A proline, lying just beyond a pair of adjacent cysteines and flanked by lysines, marks the binding site on this YHS domain-containing protein from Verrucomicrobiae. The binder was a helical miniprotein of 87 residues. All structures and effects described here were computed from models of the interface, not measured.

Target sequence: MKTLHGCLAACILLASCAQDAEQPTAHAVSRIAPPKPKPAPMPYPLETCLVTDDDLDEMDERVSTVHRGQTFEFCCKPCLAKFKKHPEKYAAIFSSKQ

Starting binder: VTRQQLIDIIDDIIDDRMIRDMRRIRRRSKKQIKRAKAALAKAGAGGEAAAKTIRKIKRKIRKRRQKQEAELERRYSRLRRRLIRLL

This is the structural model for those sequences.
Amino acid sequence: MKTLHGCLAACILLASCAQDAEQPTAHAVSRIAPPKPKPAPMPYPLETCLVTDDDLDEMDERVSTVHRGQTFEFCCKPCLAKFKKHPEKYAAIFSSKQ
Amino acid sequence: VTRQQLIDIIDDIIDDRMIRDMRRIRRRSKKQIKRAKAALAKAGAGGEAAAKTIRKIKRKIRKRRQKQEAELERRYSRLRRRLIRLL
């Protein structure tokens, strides 16, 4: 780790040197190697509640959850509750609608 | 049949009934908004003044709907507790 830090610092410095001194801050922001990001969940692709098939665009408020990296949206709390109790059932219905 | 299996059945029934009742509340709210829009059109109201009035009516209907849904949640929460005590 300590000797690897020196090697890693050299690699980072080489990337920084390519962008370093005279570069605008925008390059530094886009060229800095970021920490490994957590994958953002995929957005919900459907326009209807998976439980009721009601149109979500007519809702003032929605409830949502993330399951295995996929966002799901619902029209009401009891729909979300049904999904959480039967996630594999609704995952299969979701797959069939894509 | 286990006690947990019975609780799960009760919860499924309650969720289905609550969904049914919430869908009824939302259908009524949509009808009220549709009626308000039709009444303003009949009165010859248009433009930004009519849009402002519709936004005010929608906010009142939404608040009423939210109160009805909160009461519904409380009623079904009490029912759930009573049913589970009978197990």
């Amino acid at each position: 780790m300590k000797t690897l830090h020196g090697c890693l610092a050299a690699c980072i410095l080489l990337a920084s040197c390519a962008q370093d001194a005279e570069q605008p801050t925008a390059h530094a922001v886009s060229r800095i190697a970021p920490p490994k990001p957590k994958p953002a969940p995929m957005p919900y692709p459907l326009e209807t509640c998976l439980v009721t098939d009601d149109d979500l665009d007519e809702m003032d408020e929605r409830v949502s959850t993330v399951h295995r990296g996929q966002t799901f949206e619902f029209c009401c709390k009891p729909c979300l509750a049904k999904f959480k109790k039967h996630p594999e059932k609704y995952a299969a219905i979701f797959s069939s609608k894509q | 049949v286990t006690r947990q299996q019975l609780i799960d059945i009760i919860d499924d029934i309650i969720d289905d009934r609550m969904i049914r009742d919430m869908r009824r509340i939302r259908r009524r709210s949509k009808k009220q908004i549709k009626r308000a829009k039709a009444a303003l059109a009949k009165a010859g109201a248009g433009g930004e003044a009519a849009a402002k009035t519709i936004r005010k009516i929608k906010r009142k209907i939404r608040k009423r709907r939210q109160k009805q849904e909160a009461e519904l949640e409380r009623r079904y929460s009490r029912l759930r507790r009573r049913l589970i005590r009978l197990l």

At the outset, the binder's first helix laid Met18, Ile19 and Met22 against the target's Pro78, with acidic residues facing Lys82 and Lys85. Its second helix reached the target's Asp60, Glu61 and Lys77.

The first step changed isoleucine 19 to phenylalanine and arginine 62 to threonine, and predicted affinity decreased sharply. Ile19 had rested on the target's Pro78, Cys79 and Lys82, and Arg62 on its Asp60. The variant could not be placed reliably, so crowding by the ring is only a possibility.

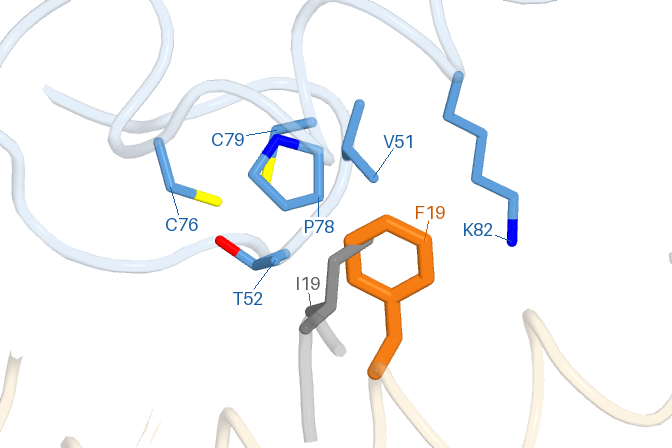
Isoleucine 19 to phenylalanine near Pro78, Cys79 and Lys82, with the old side chain gray, the new one orange and target residues blue. Dashes in these pictures mark polar contacts in a single prediction; the description keeps to bonds found in a majority of the models.

Changing methionine 22 to tyrosine gave a predicted loss. The ring covered the target's Cys76 and Pro78 as methionine had, but the binder's Asp12 and Asp15 lost contacts with Lys82, perhaps because the helix shifted.

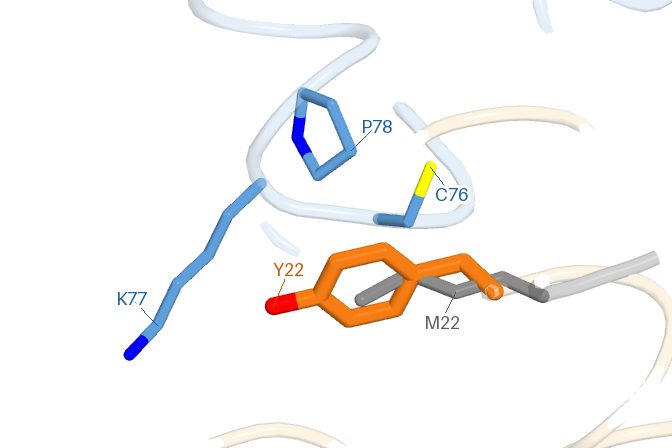
Methionine 22 to tyrosine beside the target's Cys76 and Pro78.

With isoleucine 19 to leucine and arginine 62 to phenylalanine, predicted binding was greatly reduced. Again no dependable complex emerged. Leucine matches isoleucine in size, so either its different branching or the missing arginine near the target's acidic loop may have mattered.

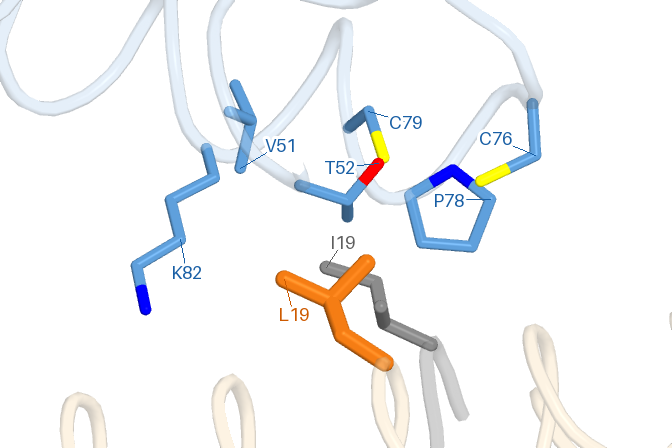
Isoleucine 19 to leucine near the target's Pro78, Cys79 and Lys82.

Arginine 23 to glutamate decreased predicted affinity. Glutamate still touched the target's Thr52, but a salt bridge to Asp54 became a close approach of like charges. The binder's Arg26 picked up Asp54, apparently without making up the difference.

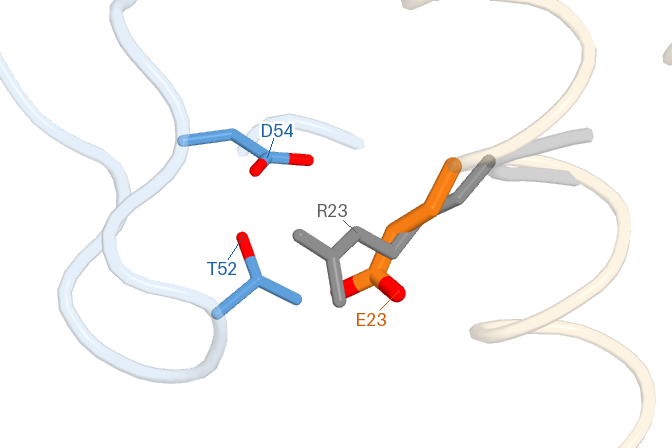
Arginine 23 to glutamate beside the target's Thr52 and Asp54.

Next came arginine 23 to lysine with arginine 65 to glutamate, a large predicted loss. Lysine kept the bridge to the target's Asp54 but left Thr52, while position 65 lost its bridge to Asp60. An added negative charge plausibly suited this acidic surface poorly, though the two changes cannot be separated.

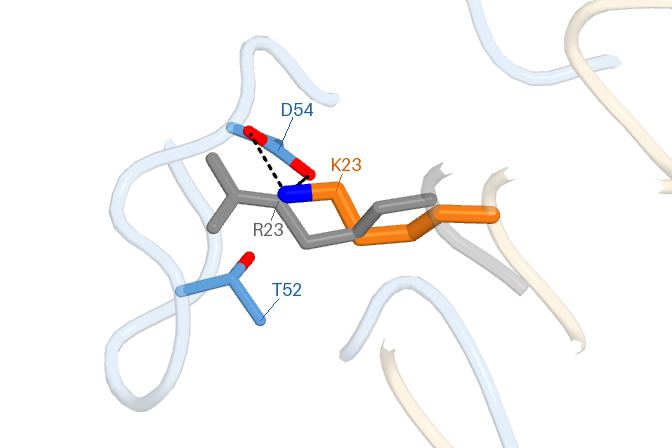
Arginine 23 to lysine beside the target's Thr52 and Asp54.

Predicted binding was reduced by arginine 26 to glutamine together with lysine 30 to histidine. Gln26 hydrogen-bonded to the backbone of the target's Cys75, which arginine had only grazed. His30 traded a salt bridge with Glu58 for packing and a backbone hydrogen bond. These bonds may not have repaid the removal of positive charge.

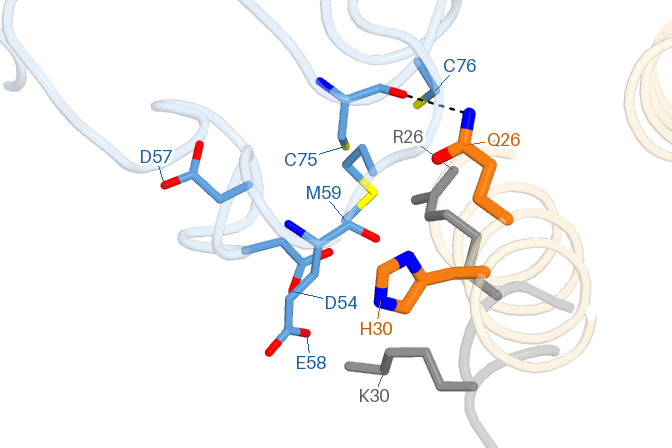
Arginine 26 to glutamine and lysine 30 to histidine near the target's Glu58, Met59 and Cys75.

Methionine 18 to tyrosine and arginine 23 to phenylalanine brought a steep predicted loss. Rings replaced a flexible contact with the target's Pro78 and the charged partner of Asp54, but the modelled complex was too uncertain to show which hurt.

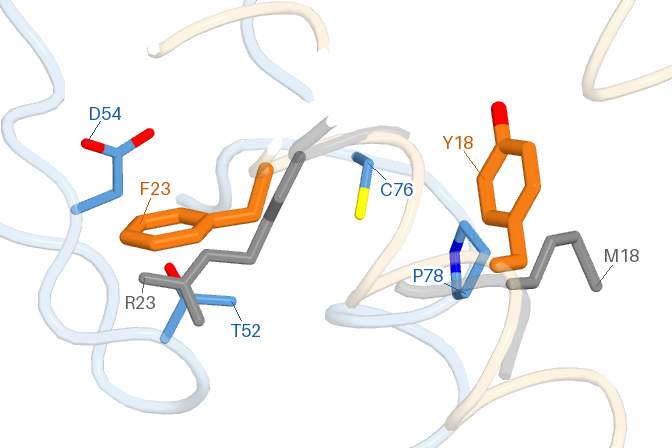
Arginine 23 to phenylalanine and methionine 18 to tyrosine near the target's Asp54 and Pro78.

When aspartate 15 to valine was paired with arginine 23 to tyrosine, predicted affinity fell greatly. Val15 gave up a salt bridge to the target's Lys85 and only brushed Pro78, Ala81 and Lys82. Tyr23 scarcely reached Asp54, so neither newcomer replaced what was removed.

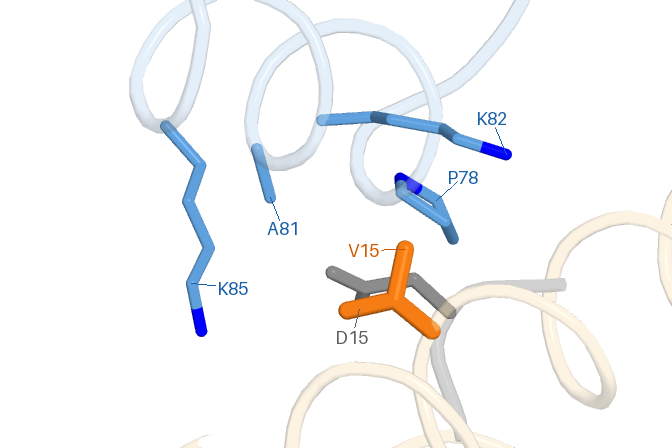
Aspartate 15 to valine near the target's Ala81, Lys82 and Lys85.

Aspartate 15 to isoleucine produced a predicted gain and became the working design. Isoleucine lay against the target's Ala81, Lys82 and Lys85, while the binder's Asp12 moved its salt bridge from Lys82 to Lys85. Lysine has a long hydrocarbon stem, which probably gave the nonpolar side chain a suitable surface.

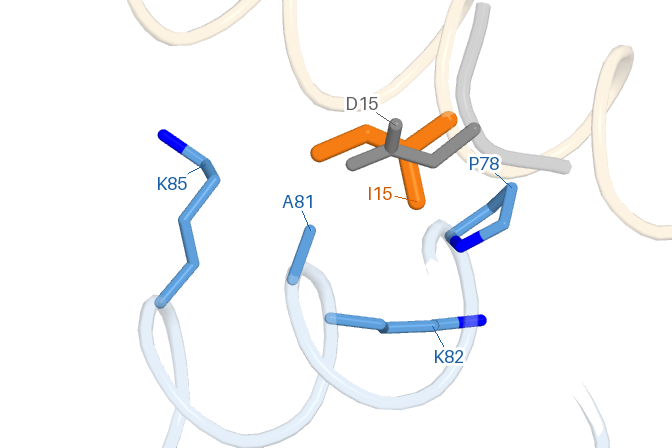
Aspartate 15 to isoleucine near the target's Ala81, Lys82 and Lys85.

Isoleucine 19 to valine with lysine 30 to valine increased predicted affinity, and both were carried forward. Val19 held the target's Pro78 and Cys79 but released Lys82. Val30 exchanged the salt bridge to Glu58 for packing on Glu58 and Met59, and the binder's Arg26 also settled onto Met59, hydrogen-bonding to the backbone of Asp55. Better coverage of that methionine may explain the gain, though neither change was tested alone.

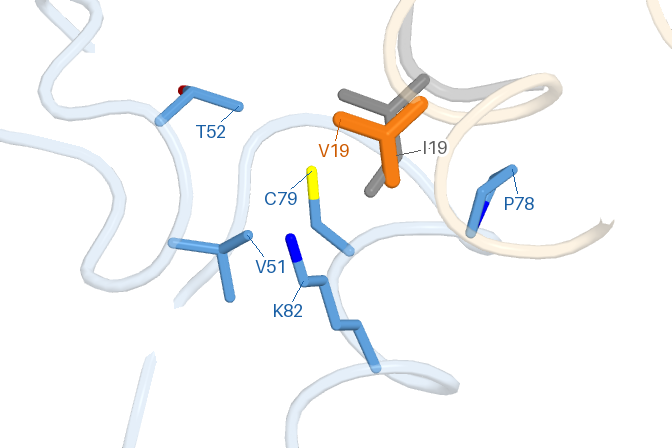
Isoleucine 19 to valine near the target's Pro78, Cys79 and Lys82.

Isoleucine 61 to tryptophan and glutamate 73 to aspartate left predicted binding essentially unchanged, and were not kept. In the working design these positions only skimmed the target's Met59 and Lys77, and neither replacement made a lasting contact.

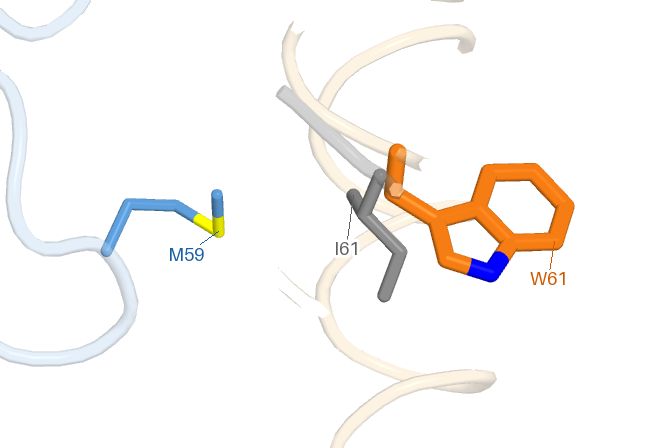
Isoleucine 61 to tryptophan near the target's Met59.

Arginine 65 to glutamine made little predicted difference and was set aside. The arginine had by now packed on the target's Met59 and bridged to Glu61, whereas glutamine hardly reached Met59. New salt bridges from other binder residues to Glu58 and Asp60 may have compensated.

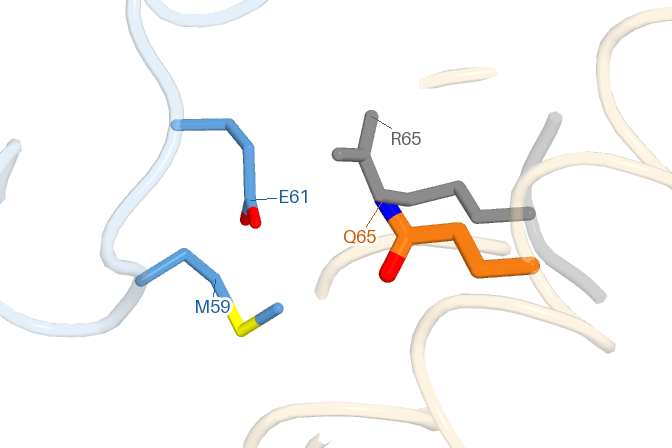
Arginine 65 to glutamine near the target's Met59 and Glu61.

A large predicted loss followed isoleucine 15 to alanine with arginine 62 to glutamine. Alanine barely met the target's Lys82, and the binder's Asp8 and Asp12 lost contacts with Lys85 and His86. Gln62 touched Met59 and Glu61 but lacked the arginine's salt bridge to Glu61. Either change could have been responsible.

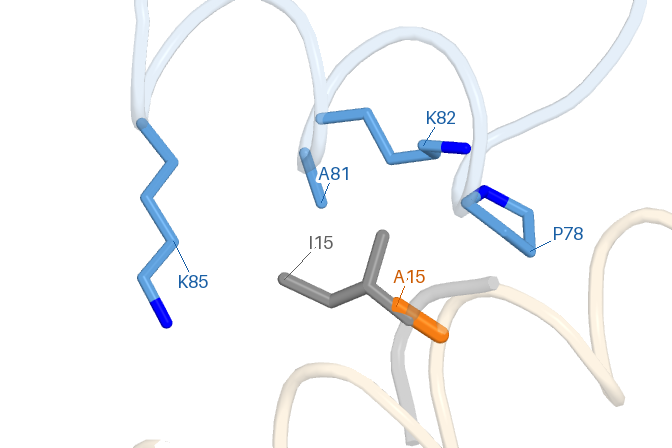
Isoleucine 15 to alanine near the target's Pro78 and Lys82.

After glutamate 73 to asparagine, predicted affinity was about the same, and the working design stood. Only a faint contact with the target's Lys77 disappeared, suggesting that this position contributed little.

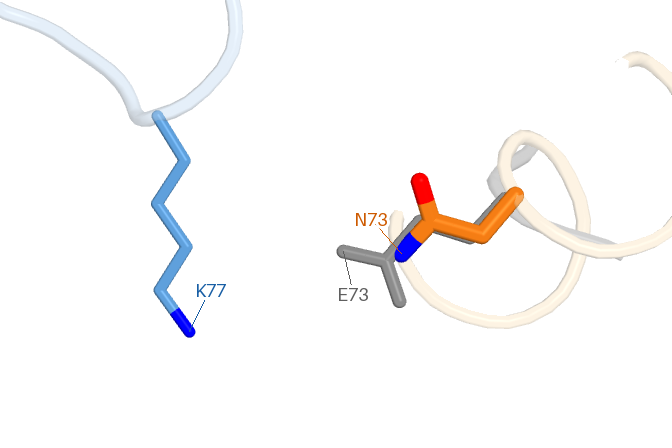
Glutamate 73 to asparagine near the target's Lys77.

Isoleucine 15 to valine also left predicted binding about level, so isoleucine stayed. Valine packed on the target's Lys82 as isoleucine did. This tolerance hints that tyrosine 23 caused the earlier loss involving Val15, although the surrounding design had since changed.

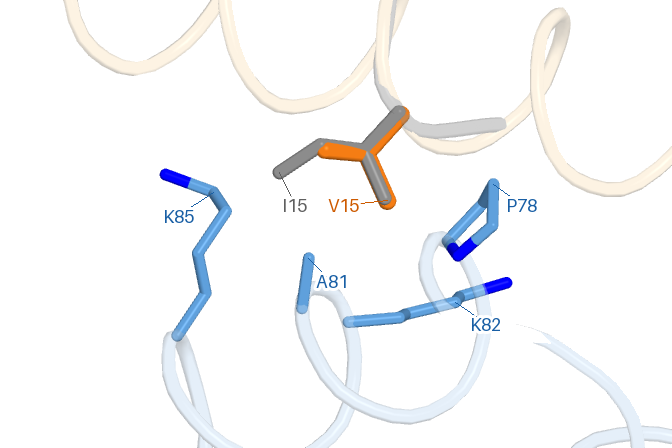
Isoleucine 15 to valine beside the target's Lys82.

Methionine 22 to phenylalanine with arginine 65 to methionine gave neither a clear predicted gain nor a loss, and was not adopted. Phe22 covered the target's Cys76 and Pro78, while Met65 kept Met59 but lost the bridge to Glu61. A ring could therefore fit at position 22, and tyrosine's earlier cost may have reflected its hydroxyl or the different background.

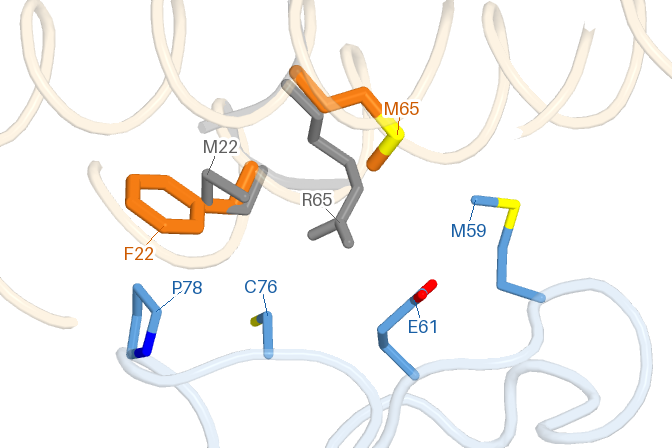
Methionine 22 to phenylalanine and arginine 65 to methionine near the target's Cys76, Pro78, Met59 and Glu61.

Lysine 58 to alanine decreased predicted affinity. The lysine had packed against the target's Asp60 and formed a salt bridge with it, while alanine held no stable contact. The binder's Ser29 and Val30 also came off Met59, suggesting that the lysine helped seat this end of the interface.

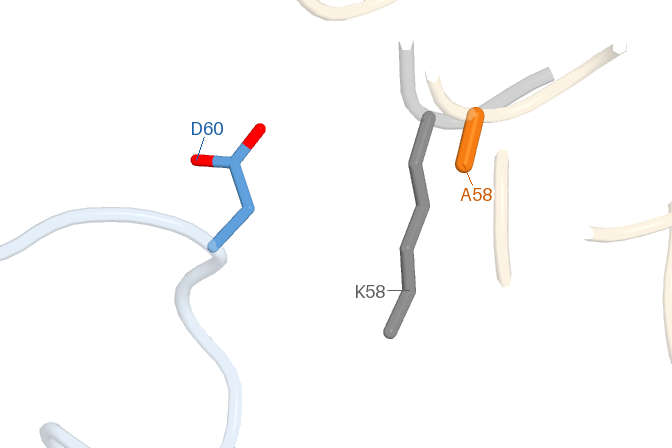
Lysine 58 to alanine near the target's Asp60.

The best design thus combined aspartate 15 to isoleucine, isoleucine 19 to valine and lysine 30 to valine. Its modelled interface was confident, and its predicted binding was greatly improved over the start.

Final binder: VTRQQLIDIIDDIIIDRMVRDMRRIRRRSVKQIKRAKAALAKAGAGGEAAAKTIRKIKRKIRKRRQKQEAELERRYSRLRRRLIRLL

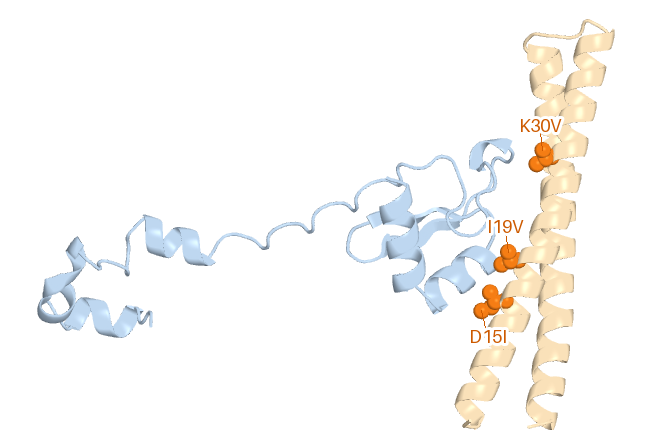
The final complex, with the target pale blue, the binder pale orange and side chains differing from the start as orange spheres.

For this target, the predictions favor nonpolar packing supported by complementary charges. Binder position 15 suits isoleucine or valine against Lys82, with Asp12 and Asp16 pairing with the target's lysines. Around Pro78, the favored arrangement is a compact valine at 19 between methionines at 18 and 22, with phenylalanine tolerated at 22. Val30, Arg26 and Ile33 cover the target's Met59. The acidic stretch favors positive partners: Arg23 for Asp54, Lys58 for Asp60 and probably Arg62 for Glu61, although position 62 was never changed alone. Positions 61 and 73 appear permissive, and 65 accepts neutral replacements. The predictions argue against acidic residues facing that stretch, removing the charge at 23 or 58, and tyrosine at 22. Phenylalanine or leucine at 19 and alanine at 15 are also suspect, on the weaker evidence of paired changes.